The target was Fe2+ transport system protein A from Bacillota, a small protein associated with bacterial uptake of ferrous iron. Its binding site lay mainly on β-strands and their connecting loops, where a hydrophobic patch was bordered by positively charged side chains.

Target sequence: MKDKYISLNNLPIGKKARVKLLTSEGTTRRRMLDLGLISDTVIEALQKSPSGDPVAYYIRGAVIALRSEEAAKILVEAL

Starting antibody Fv: VH: QVQLVQSGAEVKKPGASVKVSCKAFGYTFTDYVMHWVRQAPGQGLEWVGWIAPEYGITNYAQKFQGRVTMTRDTSISTAYMELSRLRSDDTAVYYCARQDFVGGSLDIWGQGTMVTVSS VL: DIQMTQSPSSVSASVGDRVTIACRASESIEDLLNWYQQRPGKAPQLLIYAASSLQSGVPSRFSGSGSGTDFTLTINSLQPEDFATYYCQQLYELPLTFGGGTKLEIK

Predicted structure:
């Protein structure tokens, strides 16, 4: 079970995953929960910025850009 | 008052390019993704792509890949869509629309820009 | 890509009538469906998001229901300003896709 969890920043472009755990704290954690990043939410890695960071993700109908350090605080199960 | 104001109608010949602008008012332009949607006369709505203005991240519908370029100028809160190698079936009204963070809905639309491609 | 099929393509009704418009997705989209109203010569306007949530400022005579693949938009007590074309749109995955539209004509 835990061997299949990865940090979101390691999810390849074009792949989907299911959210399992947020390790962020404070206002960052609150912002992510407000975006709907709760357990079992499906998220897709869509596209890198021209510089390679941040990456745009698709979260319940919304395109959201997350920097690698933000995405690293989101554990997901690759689908 | 939140609104999107687009550039005026364009008439182009096949093979030319067109660049449509969309200026945002009343909100922080870089906080919201901008989508482009077109509508051929008498037809339904067709998604073209999106741009995330803060970092310039774009994604295009496969049908337009290689012909469409979306850019922005954050200093004047303006998004652009350029479509090249125009053909007659590109004749449509082109809309910009803001993505709301809640629910991902297209909550504010520009008035549309008619692009006519005719020989 | 997810195909969205609307029915009927057009409907004529009288002021005061109750009208129901259907939208079917080619695969499950959960509740990630929006409805838009487009009056003649105007840009689309958001009516309903998340299948059943009313956008701010939309009259309560509009309602949406459904989940998965089958969705409906209902207009209770049709008003003259409701003469428009209605589009559903899925947001489950990119590319975003719209239904073909339902044109509502007032008798």
């Amino acid at each position: 079970m835990k061997d299949k969890y990865i940090s979101l920043n390691n999810l390849p472009i074009g792949k989907k995953a299911r959210v399992k755990l947020l390790t962020s704290e404070g206002t960052t954690r609150r912002r992510m929960l407000d975006l709907g990043l709760i357990s079992d939410t499906v998220i897709e890695a869509l596209q890198k910025s021209p510089s390679g960071d941040p990456v745009a993700y698709y979260i319940r109908g919304a395109v959201i850009a997350l920097r690698s350090e933000e995405a690293a605080k989101i554990l997901v199960e690759a689908l | 008052q939140v609104q999107l104001v687009q550039s005026g109608a364009e008439v182009k010949k096949p093979g030319a390019s067109v660049k449509v602008s969309c200026k945002a008012f009343g909100y922080t332009f870089t906080d919201y993704v901008m989508h482009w949607v077109r509508q051929a006369p008498g037809q339904g709505l067709e998604w073209v792509g999106w741009i995330a203005p803060e970092y310039g991240i774009t994604n295009y519908a496969q049908k337009f890949q290689g012909r469409v370029t979306m850019t922005r100028d954050t200093s004047i809160s303006t998004a652009y869509m350029e479509l090249s190698r125009l053909r007659s079936d590109d004749t449509a009204v082109y809309y910009c629309a803001r993505q709301d963070f809640v629910g991902g809905s297209l909550d504010i639309w520009g008035q549309g820009t008619m692009v006519t491609v005719s020989s | 890509d997810i195909q969205m099929t609307q029915s009927p393509s057009s409907v004529s009704a009288s002021v005061g009538d109750r009208v129901t418009i259907a939208c079917r997705a080619s695969e499950s989209i959960e509740d990630l469906l929006n409805w838009y109203q487009q009056r003649p010569g105007k840009a689309p306007q958001l009516l309903i998001y998340a299948a059943s949530s009313l956008q701010s400022g939309v009259p309560s005579r509009f309602s949406g229901s459904g989940s998965g693949t089958d969705f409906t938009l209902t207009i209770n007590s049709l008003q003259p300003e409701d003469f428009a074309t209605y589009y559903c749109q899925q947001l489950y995955e990119l590319p975003l896709t719209f239904g073909g539209g339902t044109k509502l004509e007032i008798k």

All structures were computed, and every effect on binding was a model's estimate rather than a measurement. Residues were numbered sequentially along each chain, without an antibody numbering scheme.

In the starting design, heavy-chain V33, W50 and Q99 gathered around target V63, and heavy-chain F101 lay against target I64. Heavy-chain Y55 and I57 met the target around P54, with the isoleucine also covering target Q47, K48, S49 and A56. Light-chain L94 rested on target L46 and Y58. At the charged border, light-chain E30 and D31 formed salt bridges with target R60, as did light-chain E93 with target K16. Each mutant was made from, and compared with, the best design so far, called the template.

The first mutant carried heavy-chain Y55→F in CDR-H2, where the tyrosine lay against target P54 and R67. Predicted affinity fell. The mutant could not be placed on the target with confidence, so its contacts were unknown. Because phenylalanine lacks only the hydroxyl, that group probably suited the polar surroundings of the arginine, although no hydrogen bond had been identified for it.

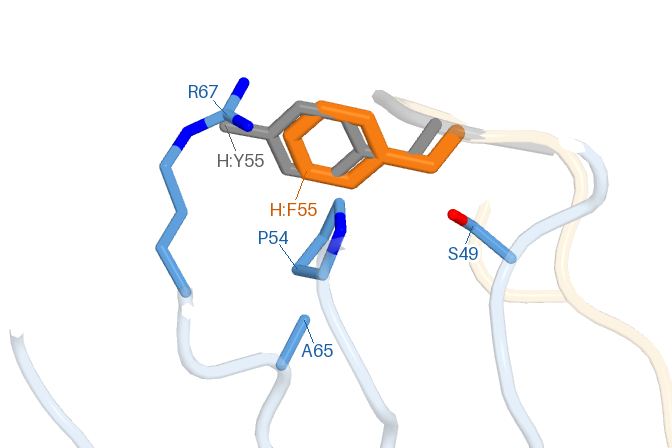
Heavy-chain Y55→F beside target S49, P54, A65 and R67, with the old side chain gray, the new one orange and target residues blue. These views use one predicted model apiece and draw its polar contacts as dashes; the description keeps to bonds found in a majority of the models.

In CDR-L1, light-chain L32→N replaced a leucine that rested against target R60. This was predicted to weaken binding greatly, and no reliable bound arrangement emerged. An arginine offers a hydrocarbon stem and a flat face as well as a charge, and a small polar amide probably covered these less well than leucine.

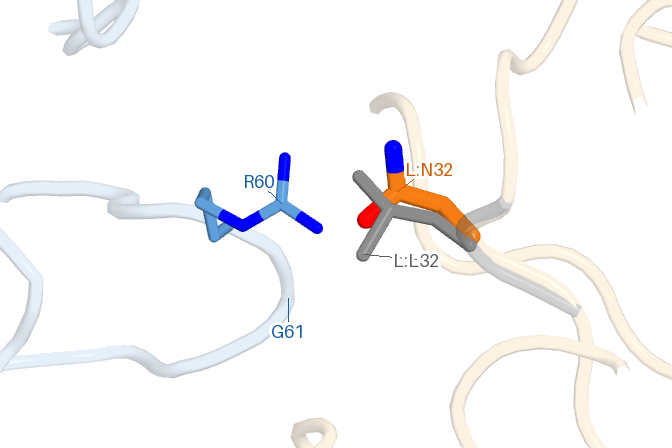
Light-chain L32→N, laid onto the template's pose, with target R60 and G61.

Light-chain L91→I altered a CDR-L3 residue whose backbone made a hydrogen bond to target Y58. Predicted affinity decreased, and the geometry of the complex became uncertain. Isoleucine has the same backbone groups as leucine but branches closer to them, so it may have disturbed the loop shape that presented the bond.

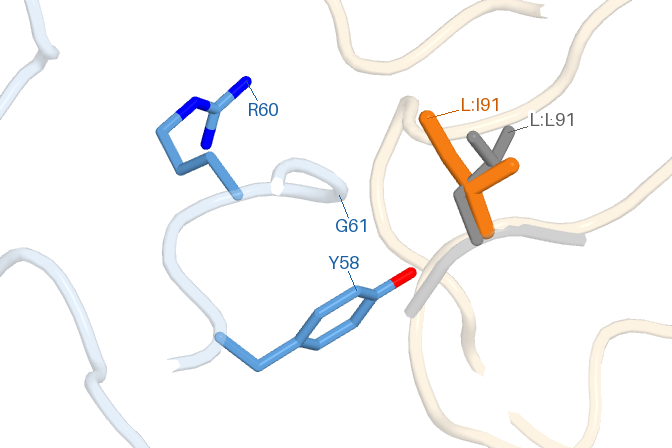
Light-chain L91→I near target Y58, R60 and G61.

Heavy-chain Q99→L changed a CDR-H3 glutamine that contacted target A62 and V63 and hydrogen-bonded to the V63 backbone. The replacement was predicted to be very harmful. No dependable structure showed where the leucine went, but its side chain cannot form hydrogen bonds. It likely left a polar backbone group of the target strand without a partner.

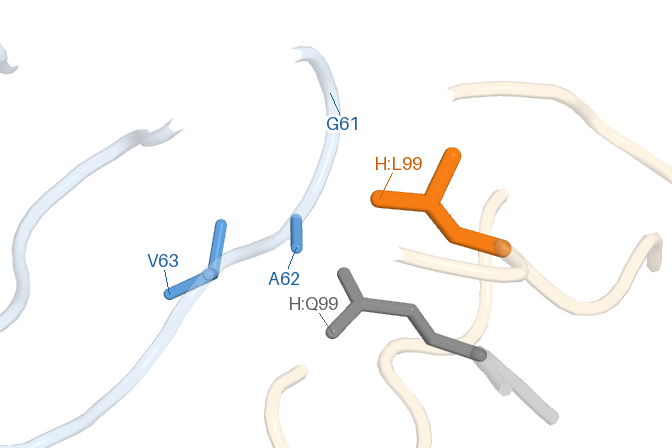
Heavy-chain Q99→L with target G61, A62 and V63.

The CDR-L3 glutamate that formed a salt bridge with target K16 was exchanged in light-chain E93→V. Predicted affinity fell, and the model did not settle on a binding mode. Loss of the charge pair was the simplest explanation, since a short, neutral valine offers nothing to the amino group of a lysine.

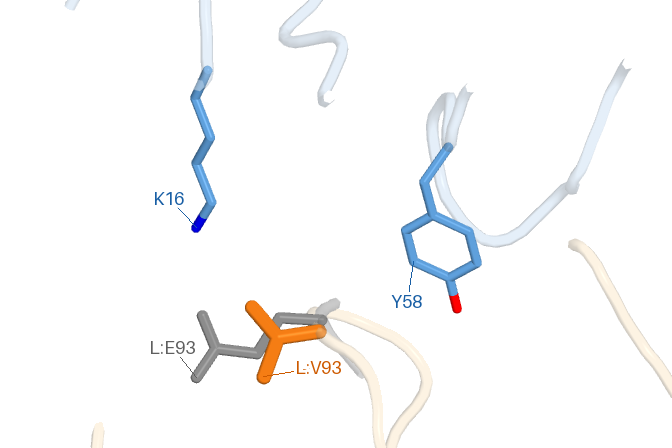
Light-chain E93→V alongside target K16 and Y58.

Heavy-chain Y55→S put a serine in place of the ring that leaned on target P54 and R67. A large decrease in predicted affinity followed. The new contacts could not be assigned, but serine is probably too short to reach either partner. A hydroxyl close to the backbone appeared to be no substitute for one carried on a broad ring.

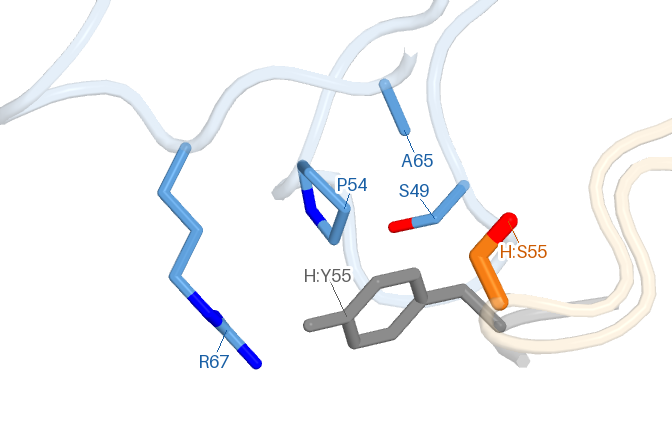
Heavy-chain Y55→S, superimposed on the template's pose, with target S49, P54, A65 and R67.

Also in CDR-H2, heavy-chain W50→E replaced the tryptophan spanning target L46, A56 and V63. Predicted affinity fell steeply, leaving no trustworthy model of the complex. These target side chains are all nonpolar, so glutamate would likely have covered less of them while paying to shed the water around its charge.

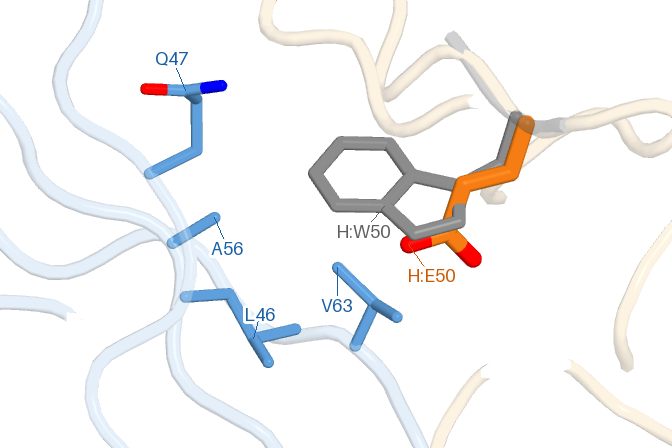
Heavy-chain W50→E, laid onto the template's pose, with target L46, Q47, A56 and V63.

With heavy-chain Y55→L, the tyrosine next to target P54 and R67 became aliphatic. The change was predicted to weaken binding severely, and the mutant's placement was unresolved. Phenylalanine had cost less than either leucine or serine, which suggested that a flat aromatic face mattered more than hydrophobicity alone. Such rings commonly stack well against both proline and arginine.

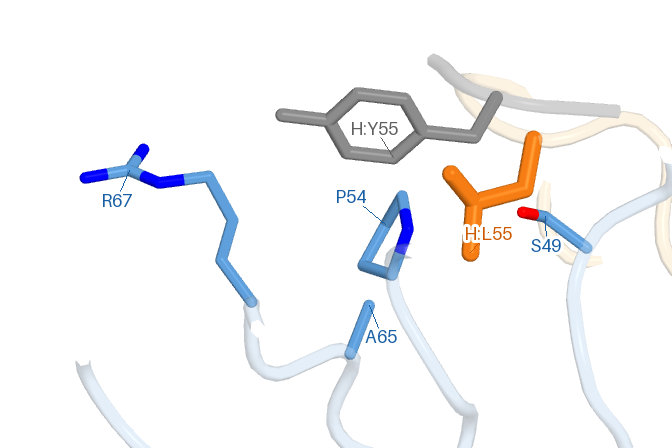
Heavy-chain Y55→L among target S49, P54, A65 and R67.

Heavy-chain W50→V set a small hydrophobic residue where the indole had covered target L46, A56 and V63. Predicted affinity decreased sharply. No bound structure was convincing enough to interpret. With both valine and glutamate faring badly, the position seemed to depend on the breadth of tryptophan, which could bridge several target side chains at once.

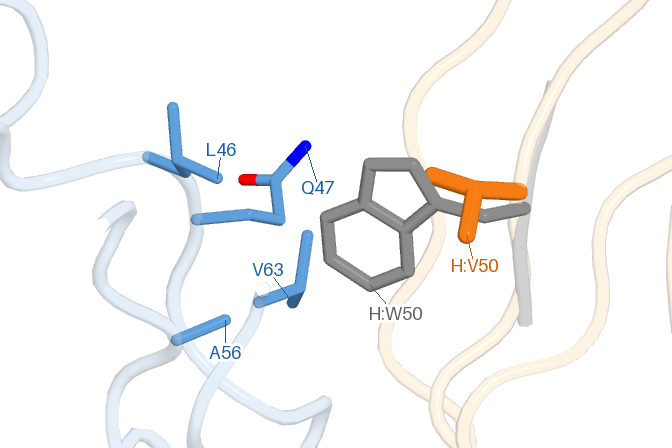
Heavy-chain W50→V, overlaid on the template's pose, with target L46, Q47, A56 and V63.

Heavy-chain A52→I enlarged a CDR-H2 alanine that had no consistent contact with the target. Predicted affinity rose greatly, and this mutant became the template. The isoleucine packed against target V63, while heavy-chain Y55 gained a contact with target A65. The larger side chain probably filled space over the hydrophobic patch that alanine had left empty, and may also have helped seat the nearby tyrosine.

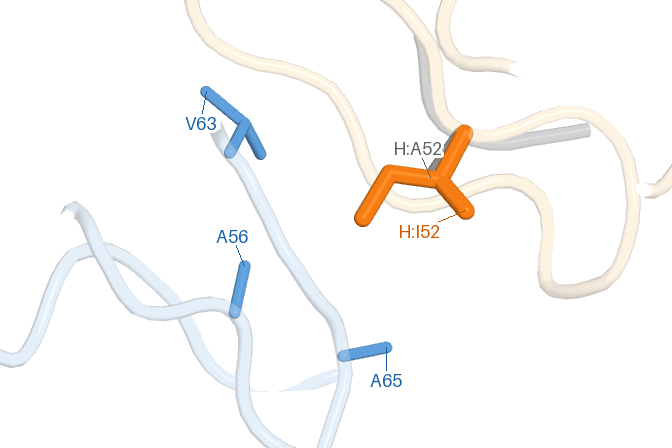
Heavy-chain A52→I with target A56, V63 and A65.

On this template, heavy-chain Q99→S shortened the residue that lay against target A62 and V63 and bonded to the V63 backbone. It was predicted to be strongly harmful, and the interface could no longer be modelled reliably. Serine can form hydrogen bonds, but it presumably could not reach the strand from this position. Polarity alone did not appear to be enough.

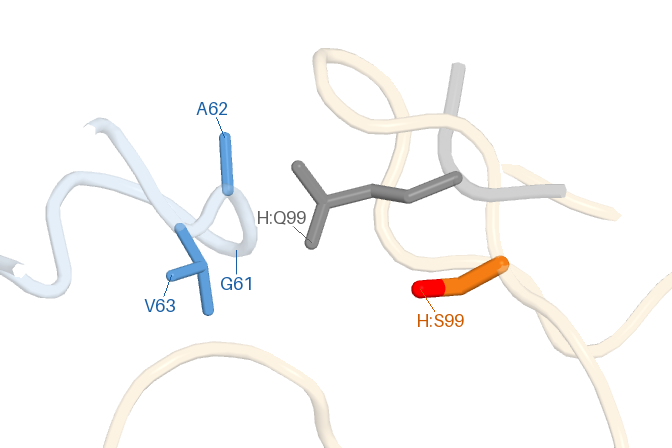
Heavy-chain Q99→S near target G61, A62 and V63.

Light-chain L32→E introduced a negative charge at the leucine that lay along target R60. Predicted affinity fell by a wide margin. The glutamate still packed against the arginine, but formed no salt bridge with it. Light-chain E30 and D31 already paired with that residue in the template, so another carboxylate may have added repulsion within the loop while removing nonpolar cover.

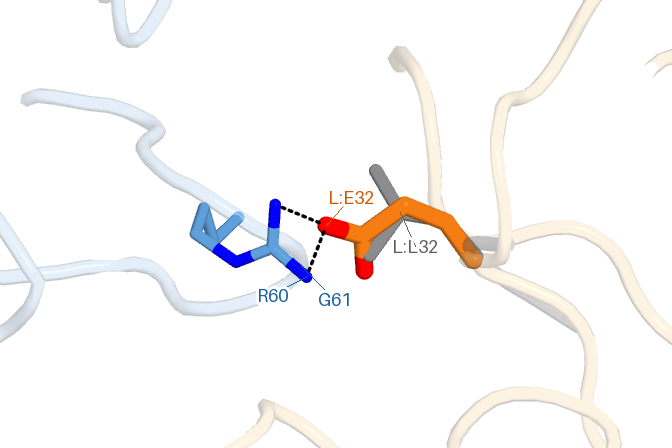
Light-chain L32→E beside target R60 and G61.

In CDR-L3, light-chain Y92→L exchanged a tyrosine that only brushed target Y58. The replacement was predicted to be harmless but brought no clear gain, so the template kept its tyrosine. Leucine made the same glancing contact, suggesting that the ring contributed little to the interface.

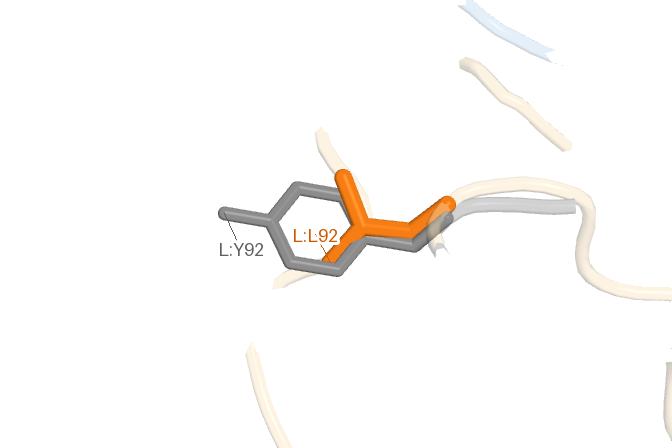
Light-chain Y92→L, with no target residue near enough to be drawn.

Light-chain L32→N was then made in the presence of heavy-chain I52, again replacing the leucine on target R60. The result was a large decrease in predicted affinity. Asparagine only grazed target R60 and G61, and the salt bridge from light-chain E30 to that arginine was lost. A backbone hydrogen bond appeared between heavy-chain T58 and target Q47, but evidently did not compensate. The leucine may therefore have helped hold the arginine in place for its acidic partners.

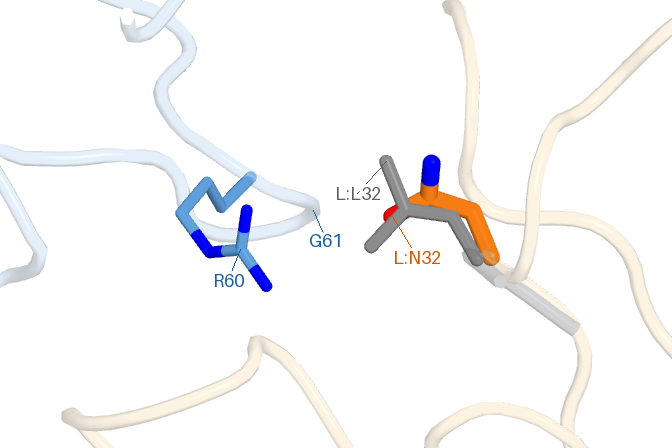
Light-chain L32→N next to target R60 and G61.

Heavy-chain Q99→N removed one methylene from the glutamine that met target A62 and V63 and bonded to the V63 backbone. This was predicted to weaken binding. Asparagine kept the hydrogen bond but lost the packing against both residues, while the backbone of heavy-chain T58 again bonded to target Q47. The amide probably explained why it cost less than serine or leucine, but a snug fit seemed to need the full length of glutamine.

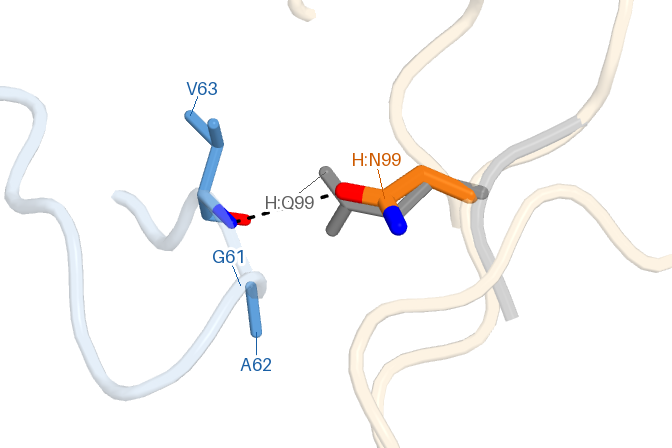
Heavy-chain Q99→N with target G61, A62 and V63.

Heavy-chain G56→D added an acidic side chain at a CDR-H2 glycine that had no lasting contact with the target. Predicted affinity increased, and the replacement joined heavy-chain I52 in the template. The aspartate merely skimmed target P50, which did not explain the gain. It may have steadied the loop or been drawn to the basic residues around the site.

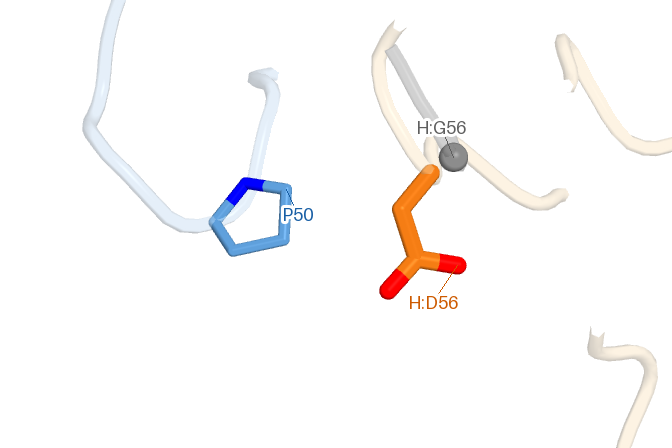
Heavy-chain G56→D near target P50.

Heavy-chain F101→P replaced a CDR-H3 phenylalanine that had lain on target I64 in the starting design but had no consistent partner in the current template. The proline was predicted to be helpful and was carried forward. It made only faint contacts with target L35, A62 and I64, so packing offered little explanation. Because proline restricts the backbone, it may have held the loop closer to its bound shape.

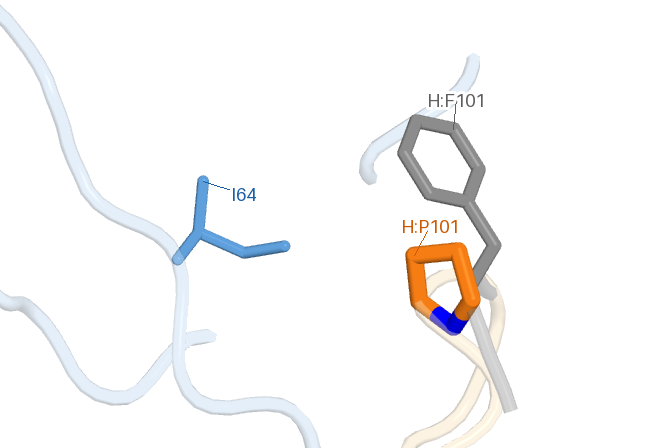
Heavy-chain F101→P beside target I64.

Further along CDR-H3, heavy-chain G104→M placed a long side chain where glycine lightly touched target G61 and A62. Predicted affinity fell, and the template was kept. Methionine lay against target R60, so the contacts alone did not account for the loss. The loop may have needed the small size or backbone freedom of glycine.

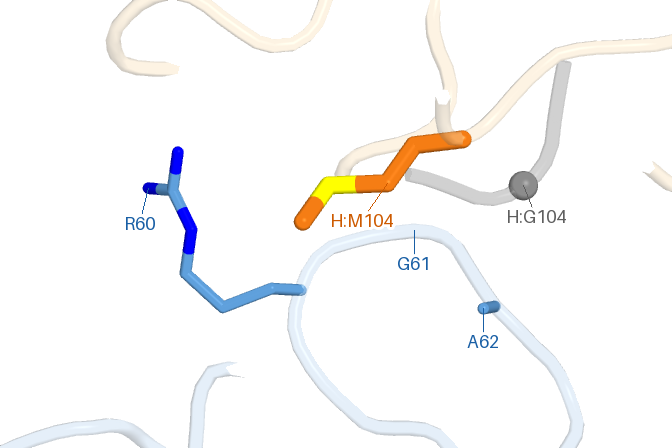
Heavy-chain G104→M with target R60, G61 and A62.

The best design overall carried heavy-chain A52→I + G56→D + F101→P, with the light chain unchanged. Its predicted affinity was far above that of the starting design, and its interface was modelled with confidence.

Final antibody Fv: VH: QVQLVQSGAEVKKPGASVKVSCKAFGYTFTDYVMHWVRQAPGQGLEWVGWIIPEYDITNYAQKFQGRVTMTRDTSISTAYMELSRLRSDDTAVYYCARQDPVGGSLDIWGQGTMVTVSS VL: DIQMTQSPSSVSASVGDRVTIACRASESIEDLLNWYQQRPGKAPQLLIYAASSLQSGVPSRFSGSGSGTDFTLTINSLQPEDFATYYCQQLYELPLTFGGGTKLEIK

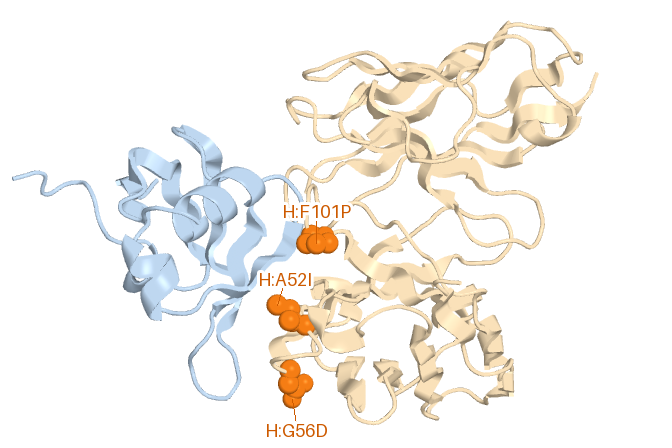
The whole final complex, with the target pale blue, the binder pale orange and the side chains that differ from the start as orange spheres.

Taken together, the predictions favored broad nonpolar cover over target L46, A56 and V63. Heavy-chain W50 spanned this patch, and isoleucine at heavy-chain position 52 gave the largest gain. Heavy-chain position 55 called for an aromatic ring against target P54, preferably tyrosine, and heavy-chain position 99 for an amide long enough both to pack and to bond to the target V63 backbone. At the charged border, the preferred arrangement was light-chain L32 along target R60 and an acid at light-chain position 93 facing target K16. Heavy-chain V33 and I57 and light-chain E30, D31 and L94 also formed part of the interface, but were never varied.

At the edges, the predictions favored heavy-chain D56 and P101 and tolerated leucine at light-chain position 92. They argued against shrinking heavy-chain W50, Y55 or Q99, removing the amide of that glutamine, or making light-chain L32 polar, even with a charge opposite to that of target R60. Isoleucine at light-chain position 91 and methionine at heavy-chain position 104 were also predicted to weaken binding.